# Mutating a nanobody against an HPF/RaiA family protein

The target is an HPF/RaiA family ribosome-associated protein from Actinomycetes.

Target sequence: MSGTEIGPTGTLEERLRLGVGFAAADRLRVLGALSALAPHLSGWEHDQVDLEVSLKDTGGTDQKVTLQAWLAGRAHLVATSHERDLDHALADVRKDLIRQIEGERSRREPRERRKTRKRTT

Starting nanobody, numbered sequentially along the chain: QVQLVESGGGLVQAGGSLRLSCAASGFTVSDKSAAWYRQAPGKEREWVAAIMGASGSIKYADSVKGRFTISRDNAKNTVYLQMNSLKPEDTAVYYCYVYDDEYYWGQGTQVTVSA

In silico complex, binder last:
Amino acid sequence: MSGTEIGPTGTLEERLRLGVGFAAADRLRVLGALSALAPHLSGWEHDQVDLEVSLKDTGGTDQKVTLQAWLAGRAHLVATSHERDLDHALADVRKDLIRQIEGERSRREPRERRKTRKRTT
Amino acid sequence: QVQLVESGGGLVQAGGSLRLSCAASGFTVSDKSAAWYRQAPGKEREWVAAIMGASGSIKYADSVKGRFTISRDNAKNTVYLQMNSLKPEDTAVYYCYVYDDEYYWGQGTQVTVSA
Repeated sequence: MSGTEIGPTGTLEERLRLGVGFAAADRLRVLGALSALAPHLSGWEHDQVDLEVSLKDTGGTDQKVTLQAWLAGRAHLVATSHERDLDHALADVRKDLIRQIEGERSRREPRERRKTRKRTT
Repeated sequence: QVQLVESGGGLVQAGGSLRLSCAASGFTVSDKSAAWYRQAPGKEREWVAAIMGASGSIKYADSVKGRFTISRDNAKNTVYLQMNSLKPEDTAVYYCYVYDDEYYWGQGTQVTVSA
């Protein structure tokens, strides 16, 4: 041991924060649902990763789960899901974020033009 | 409506300091992800510094770590980038970015660092 402990699944557990809409009691459920992210974070050290998951309009018609990621050297990554089943929504954002991580190797700009017209004016 | 107004850019000698400001209106920045990006001529826009959502976790690009500091002043609803020990390679247009259900960008402010 060189005085630093770095666990392979420790980055997700250390760097995932629950945002608005999730309570502390939800932490194990959310970590479980997002666990497949962990191998895709191995290219970064713990302090190079920040993740936040939030839930808007819990139980309502506009319910949205948002998973945000800041990875050193990468643009801000955002995945959203409107699935009513929370576990399905968490799986959706997990899968979407993995796709973005694996596809964003040289891109430095944030994704901008996700122009969904789901809202009324 | 959401508005981001950037200020604080200018010409400075290498080794100097500048503080960039990004004043937000139409929402509070205290629980939103915010960042500074920069774009030098002929290059892609790159991420510089960020504050993660409600958690307030902060990250920097390796090229600016130890020299730049991002912060939020919730009372002024403003995001800052303090830039110290500036180098000519920091010359770029700096953009404020905030995610609040949509992606919002400021107009950009020029920073020029002379040798």

Nothing here is measured in a lab: every structure is predicted, and each effect is judged from the computed interface.

## Round 1: A50->I

Binder A50, in CDR2, rests against target W70. What does a larger, branched side chain do here?

Result: The mutation is predicted to strengthen binding and joins the parent sequence. I50 keeps W70 and also reaches target H76, probably filling space that alanine leaves empty.

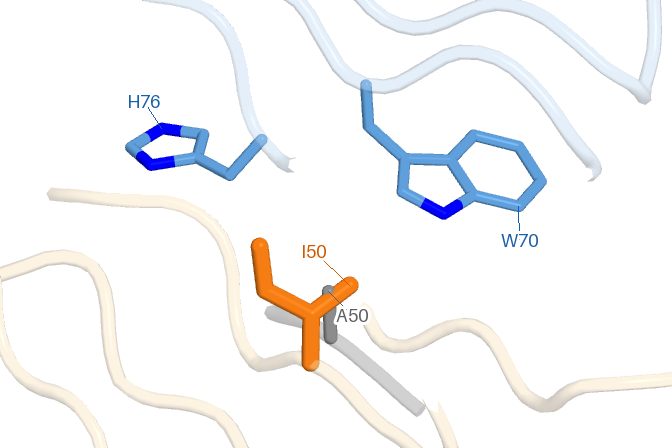
A50->I beside target W70 and H76, with the old side chain gray, the new one orange and target residues blue. In every panel, a dashed line is a polar contact in that particular model; the text counts only contacts that most of the models share.

## Round 2: Y97->M

Binder Y97, in CDR3, packs against target H76 and hydrogen-bonds to it. How does flexible methionine compare?

Result: It scores above the parent and is carried forward. M97 only grazes H76, but the pose shifts and binder Y103 takes up packing and hydrogen bonding there. The benefit may come from that rearrangement.

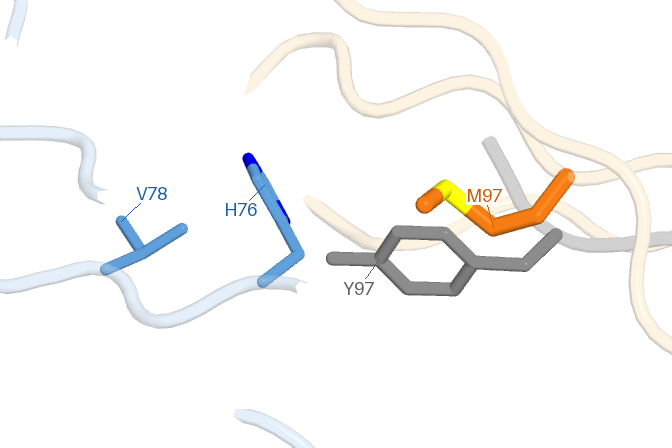
Y97->M with target H76 and V78.

## Round 3: Y103->K

Binder Y103, in CDR3, lies against target H76 and V78 and hydrogen-bonds to H76, including its backbone. Can lysine stand in?

Result: Predicted affinity falls, so tyrosine stays. K103 holds only the bond to the H76 backbone. Binder Y99 gains contact with target Q68, apparently too little to replace the ring's packing.

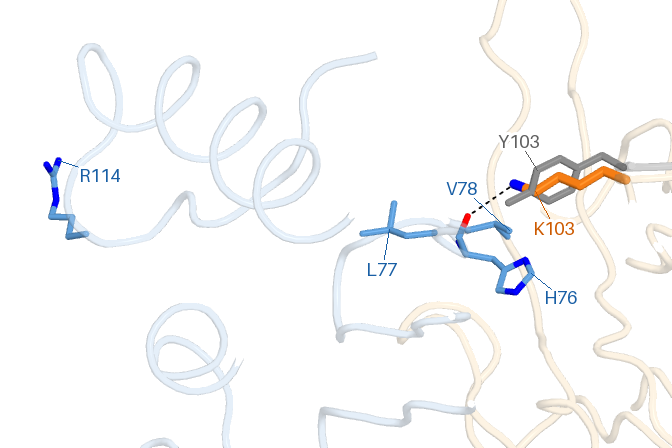
Y103->K with target H76, L77, V78 and R114.

## Round 4: Y103->F

Phenylalanine keeps the ring that meets target H76 and V78 but lacks the hydroxyl. Is the ring enough?

Result: The variant is far inferior by the score. The pose moves, F103 sits on target V78 and P110, and both it and binder Y99 lose H76. Binder framework residues Y37 and R45 gain contacts around target E109. Hydrogen bonding to H76 may help hold CDR3 in place.

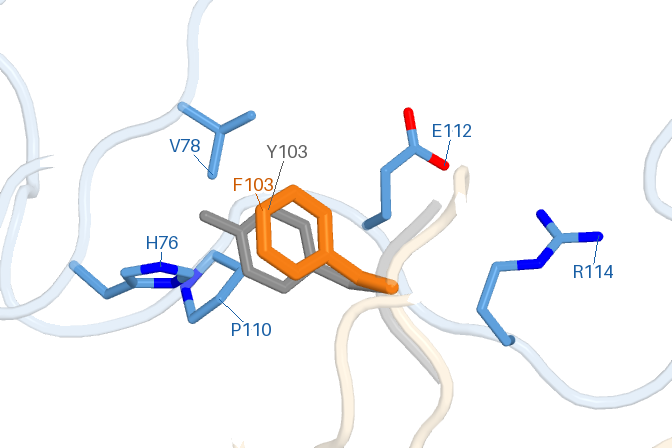
Y103->F with target H76, V78, P110, E112 and R114, the old binder laid onto the new pose.

## Round 5: A34->S

Binder A34, in CDR1, has no consistent contact with the target. Does adding a hydroxyl matter?

Result: The mutation is predicted to be harmless but no help, and is not kept. Although the pose shifts, serine finds no steady partner either.

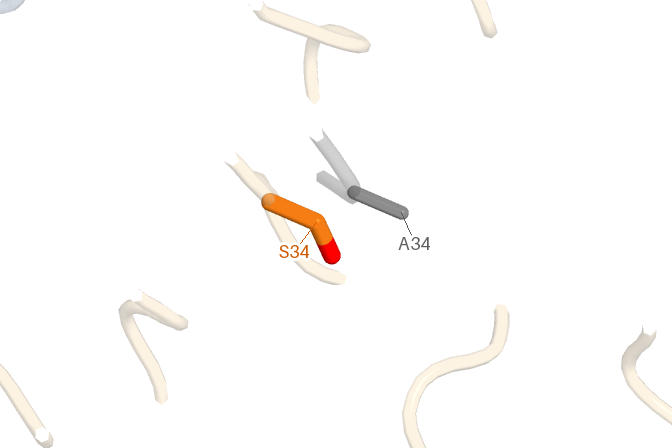
A34->S, with no target residue near enough to draw.

## Round 6: Y103->E

What if an acid replaces binder Y103 against target H76 and V78?

Result: It scores far below the parent, and no reliable pose emerges. Glutamate has no ring and its side chain normally cannot donate a hydrogen bond, which may explain the loss.

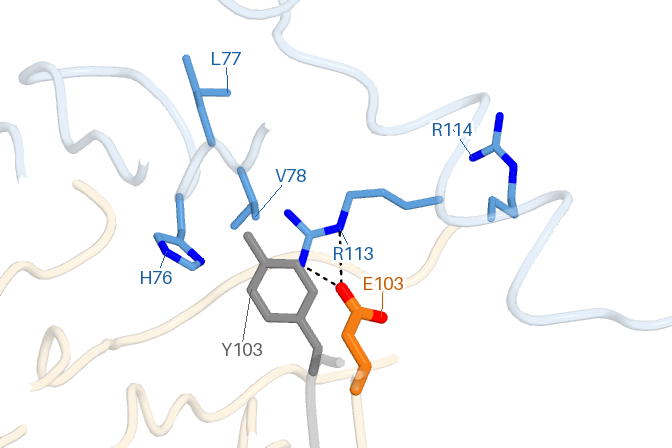
Y103->E with target H76, L77, V78, R113 and R114.

## Round 7: Y99->I

Binder Y99, in CDR3, also lies on target H76 and V78. Can an aliphatic side chain do that job?

Result: Predicted affinity falls sharply, and the binder's placement becomes uncertain. Isoleucine is plausibly too short to cover the strand surface as tyrosine does.

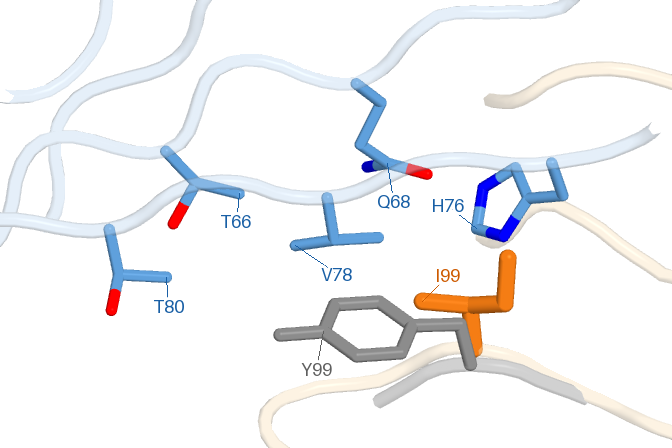
Y99->I with target T66, Q68, H76, V78 and T80, the variant laid onto the earlier pose.

## Round 8: S33->D

Binder S33, in CDR1, hydrogen-bonds to target Q68 and touches H76. How does aspartate fare?

Result: It is predicted to weaken binding greatly, leaving no dependable pose. This spot may have little room beyond serine, and burying a charge would add to the cost.

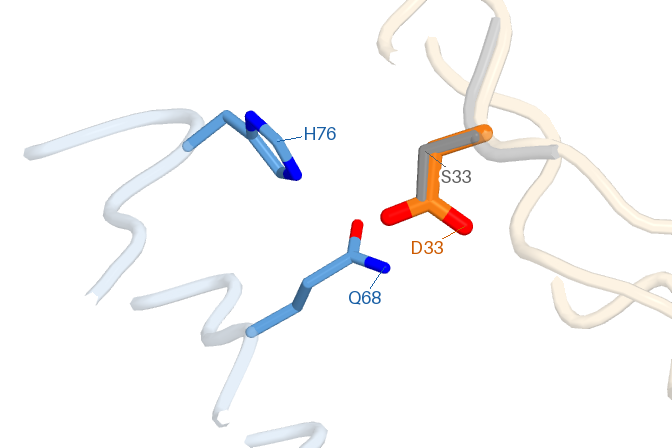
S33->D with target Q68 and H76, the variant laid onto the earlier pose.

## Round 9: G53->R

Binder G53, in CDR2, just brushes target E52. What happens with a long, positive side chain?

Result: The mutation is predicted to be very harmful, and the complex cannot be placed with confidence. A salt bridge might seem possible, but the loop may need glycine's small size or backbone freedom.

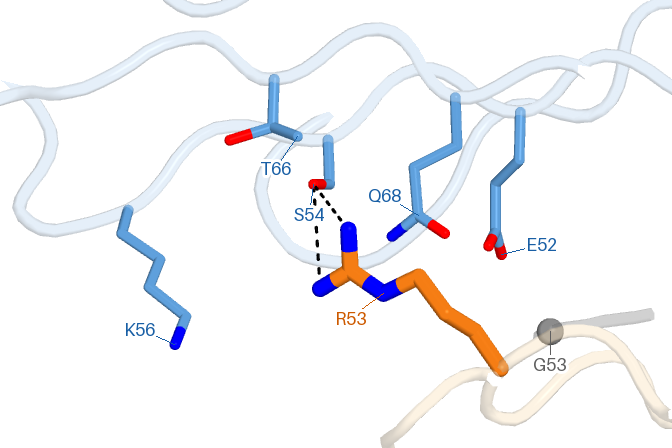
G53->R with target E52, S54, K56, T66 and Q68.

## Round 10: Y103->P

What does proline do in place of binder Y103, the partner of target H76 and V78?

Result: The variant scores far below the parent, without a credible pose. Proline cannot donate a hydrogen bond and restricts the backbone, so it probably disturbs both the contacts and the loop.

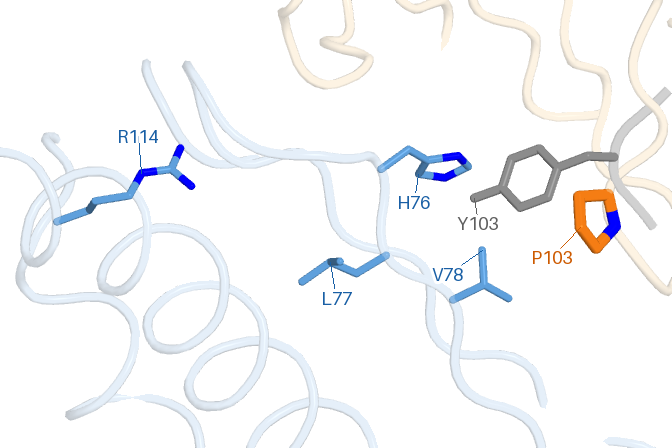
Y103->P with target H76, L77, V78 and R114.

## Round 11: M97->Q

Binder M97 makes only light contact with target H76. Is a polar side chain of similar length equivalent?

Result: Glutamine is predicted to weaken binding severely, and no firm pose is found. So light a contact does not explain this, though the amide may lack partners in a sheltered spot.

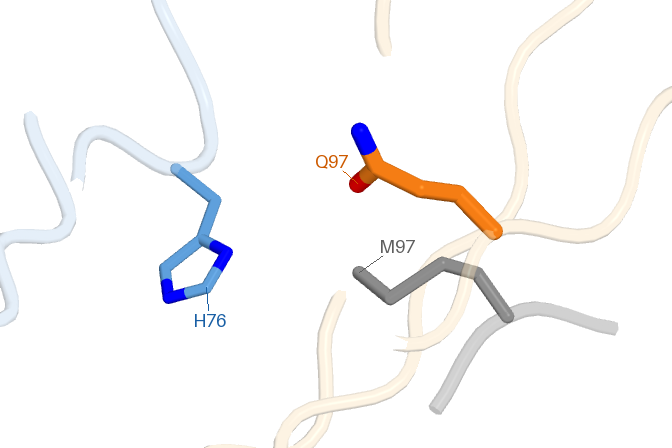
M97->Q with target H76.

## Round 12: M52->F

Binder M52, in CDR2, lies across target D50, Q68, A69 and W70. How does an aromatic ring compare?

Result: Predicted affinity rises, and F52 enters the parent sequence. It keeps those contacts and adds target L51, E52 and H76, suggesting that a flat ring covers these strands more fully. As the pose shifts, binder Y99 gains target Q68, while binder S55 loses its backbone hydrogen bond to target E52.

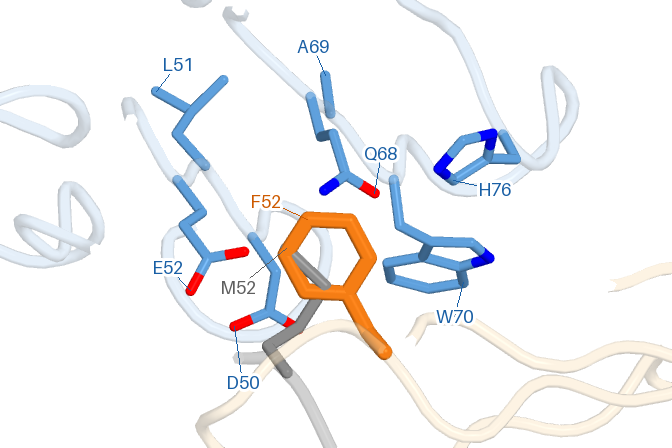
M52->F with target D50, L51, E52, Q68, A69, W70 and H76.

## Round 13: K59->M

Binder K59, in CDR2, forms a salt bridge with target D50, hydrogen-bonds to the D47 backbone and touches W70. It also sits near positively charged target R15. What does removing its charge do?

Result: The variant is greatly inferior by the score, with no trustworthy pose. The salt bridge and hydrogen bond likely outweigh any repulsion from R15.

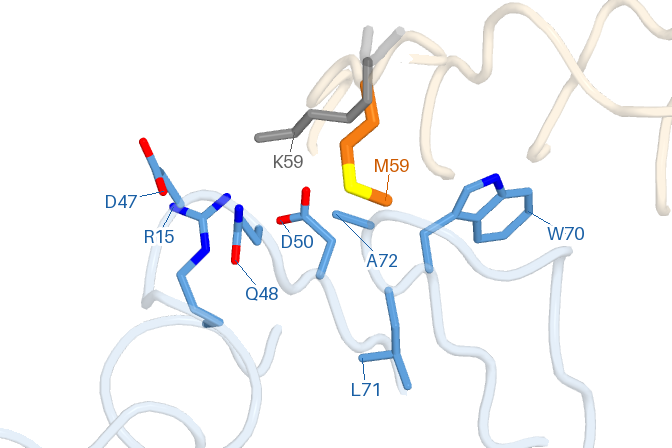
K59->M with target R15, D47, Q48, D50, W70, L71 and A72.

## Round 14: M97->Y

Binder M97 now packs against target H76. What happens when the original tyrosine returns?

Result: Predicted affinity drops steeply, and the pose is unresolved, although tyrosine was accommodated at the start. With binder I50, F52 and Y103 all at H76, there may be no room for another ring.

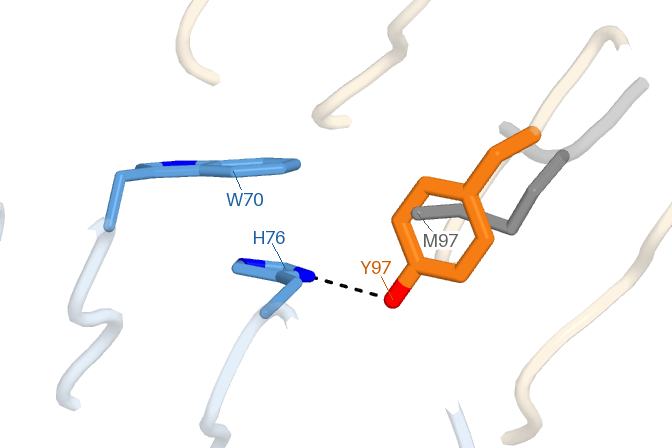
M97->Y with target W70 and H76.

## Round 15: S33->Q

Binder S33 still hydrogen-bonds to target Q68. Can a longer, neutral polar side chain serve?

Result: It scores far below the parent and yields no convincing pose. Since aspartate also fares badly, size looks a likelier common cause than charge.

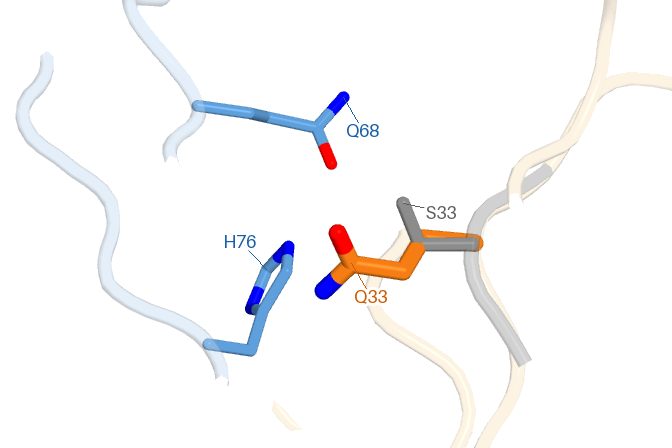
S33->Q with target Q68 and H76, the variant laid onto the earlier pose.

## Round 16: F52->Y

Binder F52 spans target D50 to E52, Q68 to W70, and H76. What does an added hydroxyl change?

Result: The mutation is predicted to be strongly harmful, and the binder has no settled placement. The ring probably fits too snugly to admit an extra polar group.

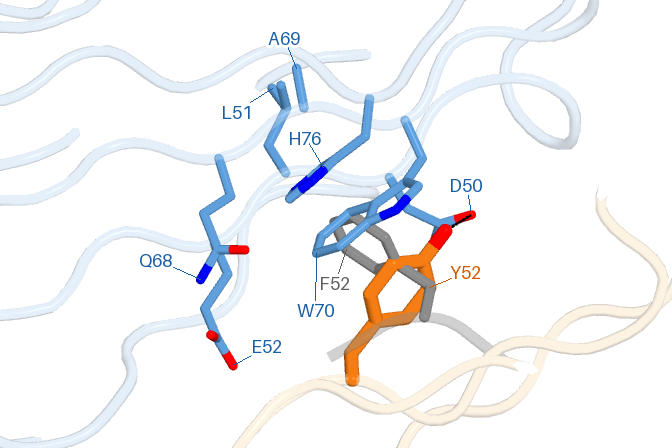
F52->Y with target D50, L51, E52, Q68, A69, W70 and H76.

## Round 17: Y103->K

Binder Y103 hydrogen-bonds to target H76 and packs against H76 and V78. How does lysine fare now that the parent carries F52?

Result: The two score about level, and tyrosine stays. K103 again holds only a bond to the H76 backbone, so its contacts do not explain the difference from round 3. Perhaps F52 makes the interface less dependent on this ring.

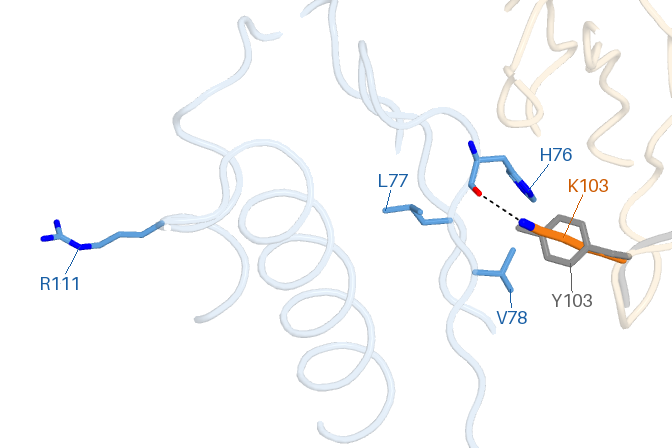
Y103->K with target H76, L77, V78 and R111.

## What this target wants

The best design carries A50->I/M52->F/Y97->M. It scores far above the start, though its predicted interface is only moderately confident.

Final sequence: QVQLVESGGGLVQAGGSLRLSCAASGFTVSDKSAAWYRQAPGKEREWVAIIFGASGSIKYADSVKGRFTISRDNAKNTVYLQMNSLKPEDTAVYYCMVYDDEYYWGQGTQVTVSA

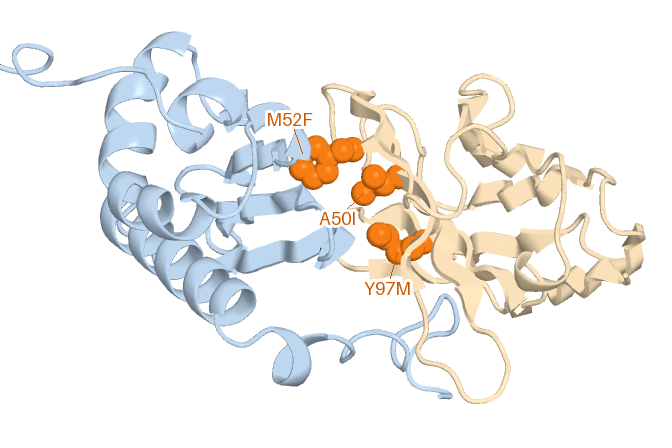
The final complex, with the target pale blue, the binder pale orange and side chains that differ from the start as orange spheres.

The predictions favor close packing over the target's strands around Q68, W70, H76 and V78. On the binder, that means isoleucine at 50, phenylalanine at 52, methionine at 97 and tyrosine at 99. Position 103 does best with hydrogen bonding to H76: tyrosine is the safest choice, and lysine matches it only alongside F52.

Polar contacts surround this patch. The predictions favor small S33 against target Q68 and positive K59 against target D50. Binder D101 also pairs with target K56 and K64, and binder S57 with target D50, though neither is tested by mutation.

They disfavor enlarging binder S33 or G53, removing the charge at 59, putting glutamine or tyrosine at 97, and adding a hydroxyl to F52. Isoleucine at 99 and phenylalanine, glutamate or proline at 103 are also best avoided.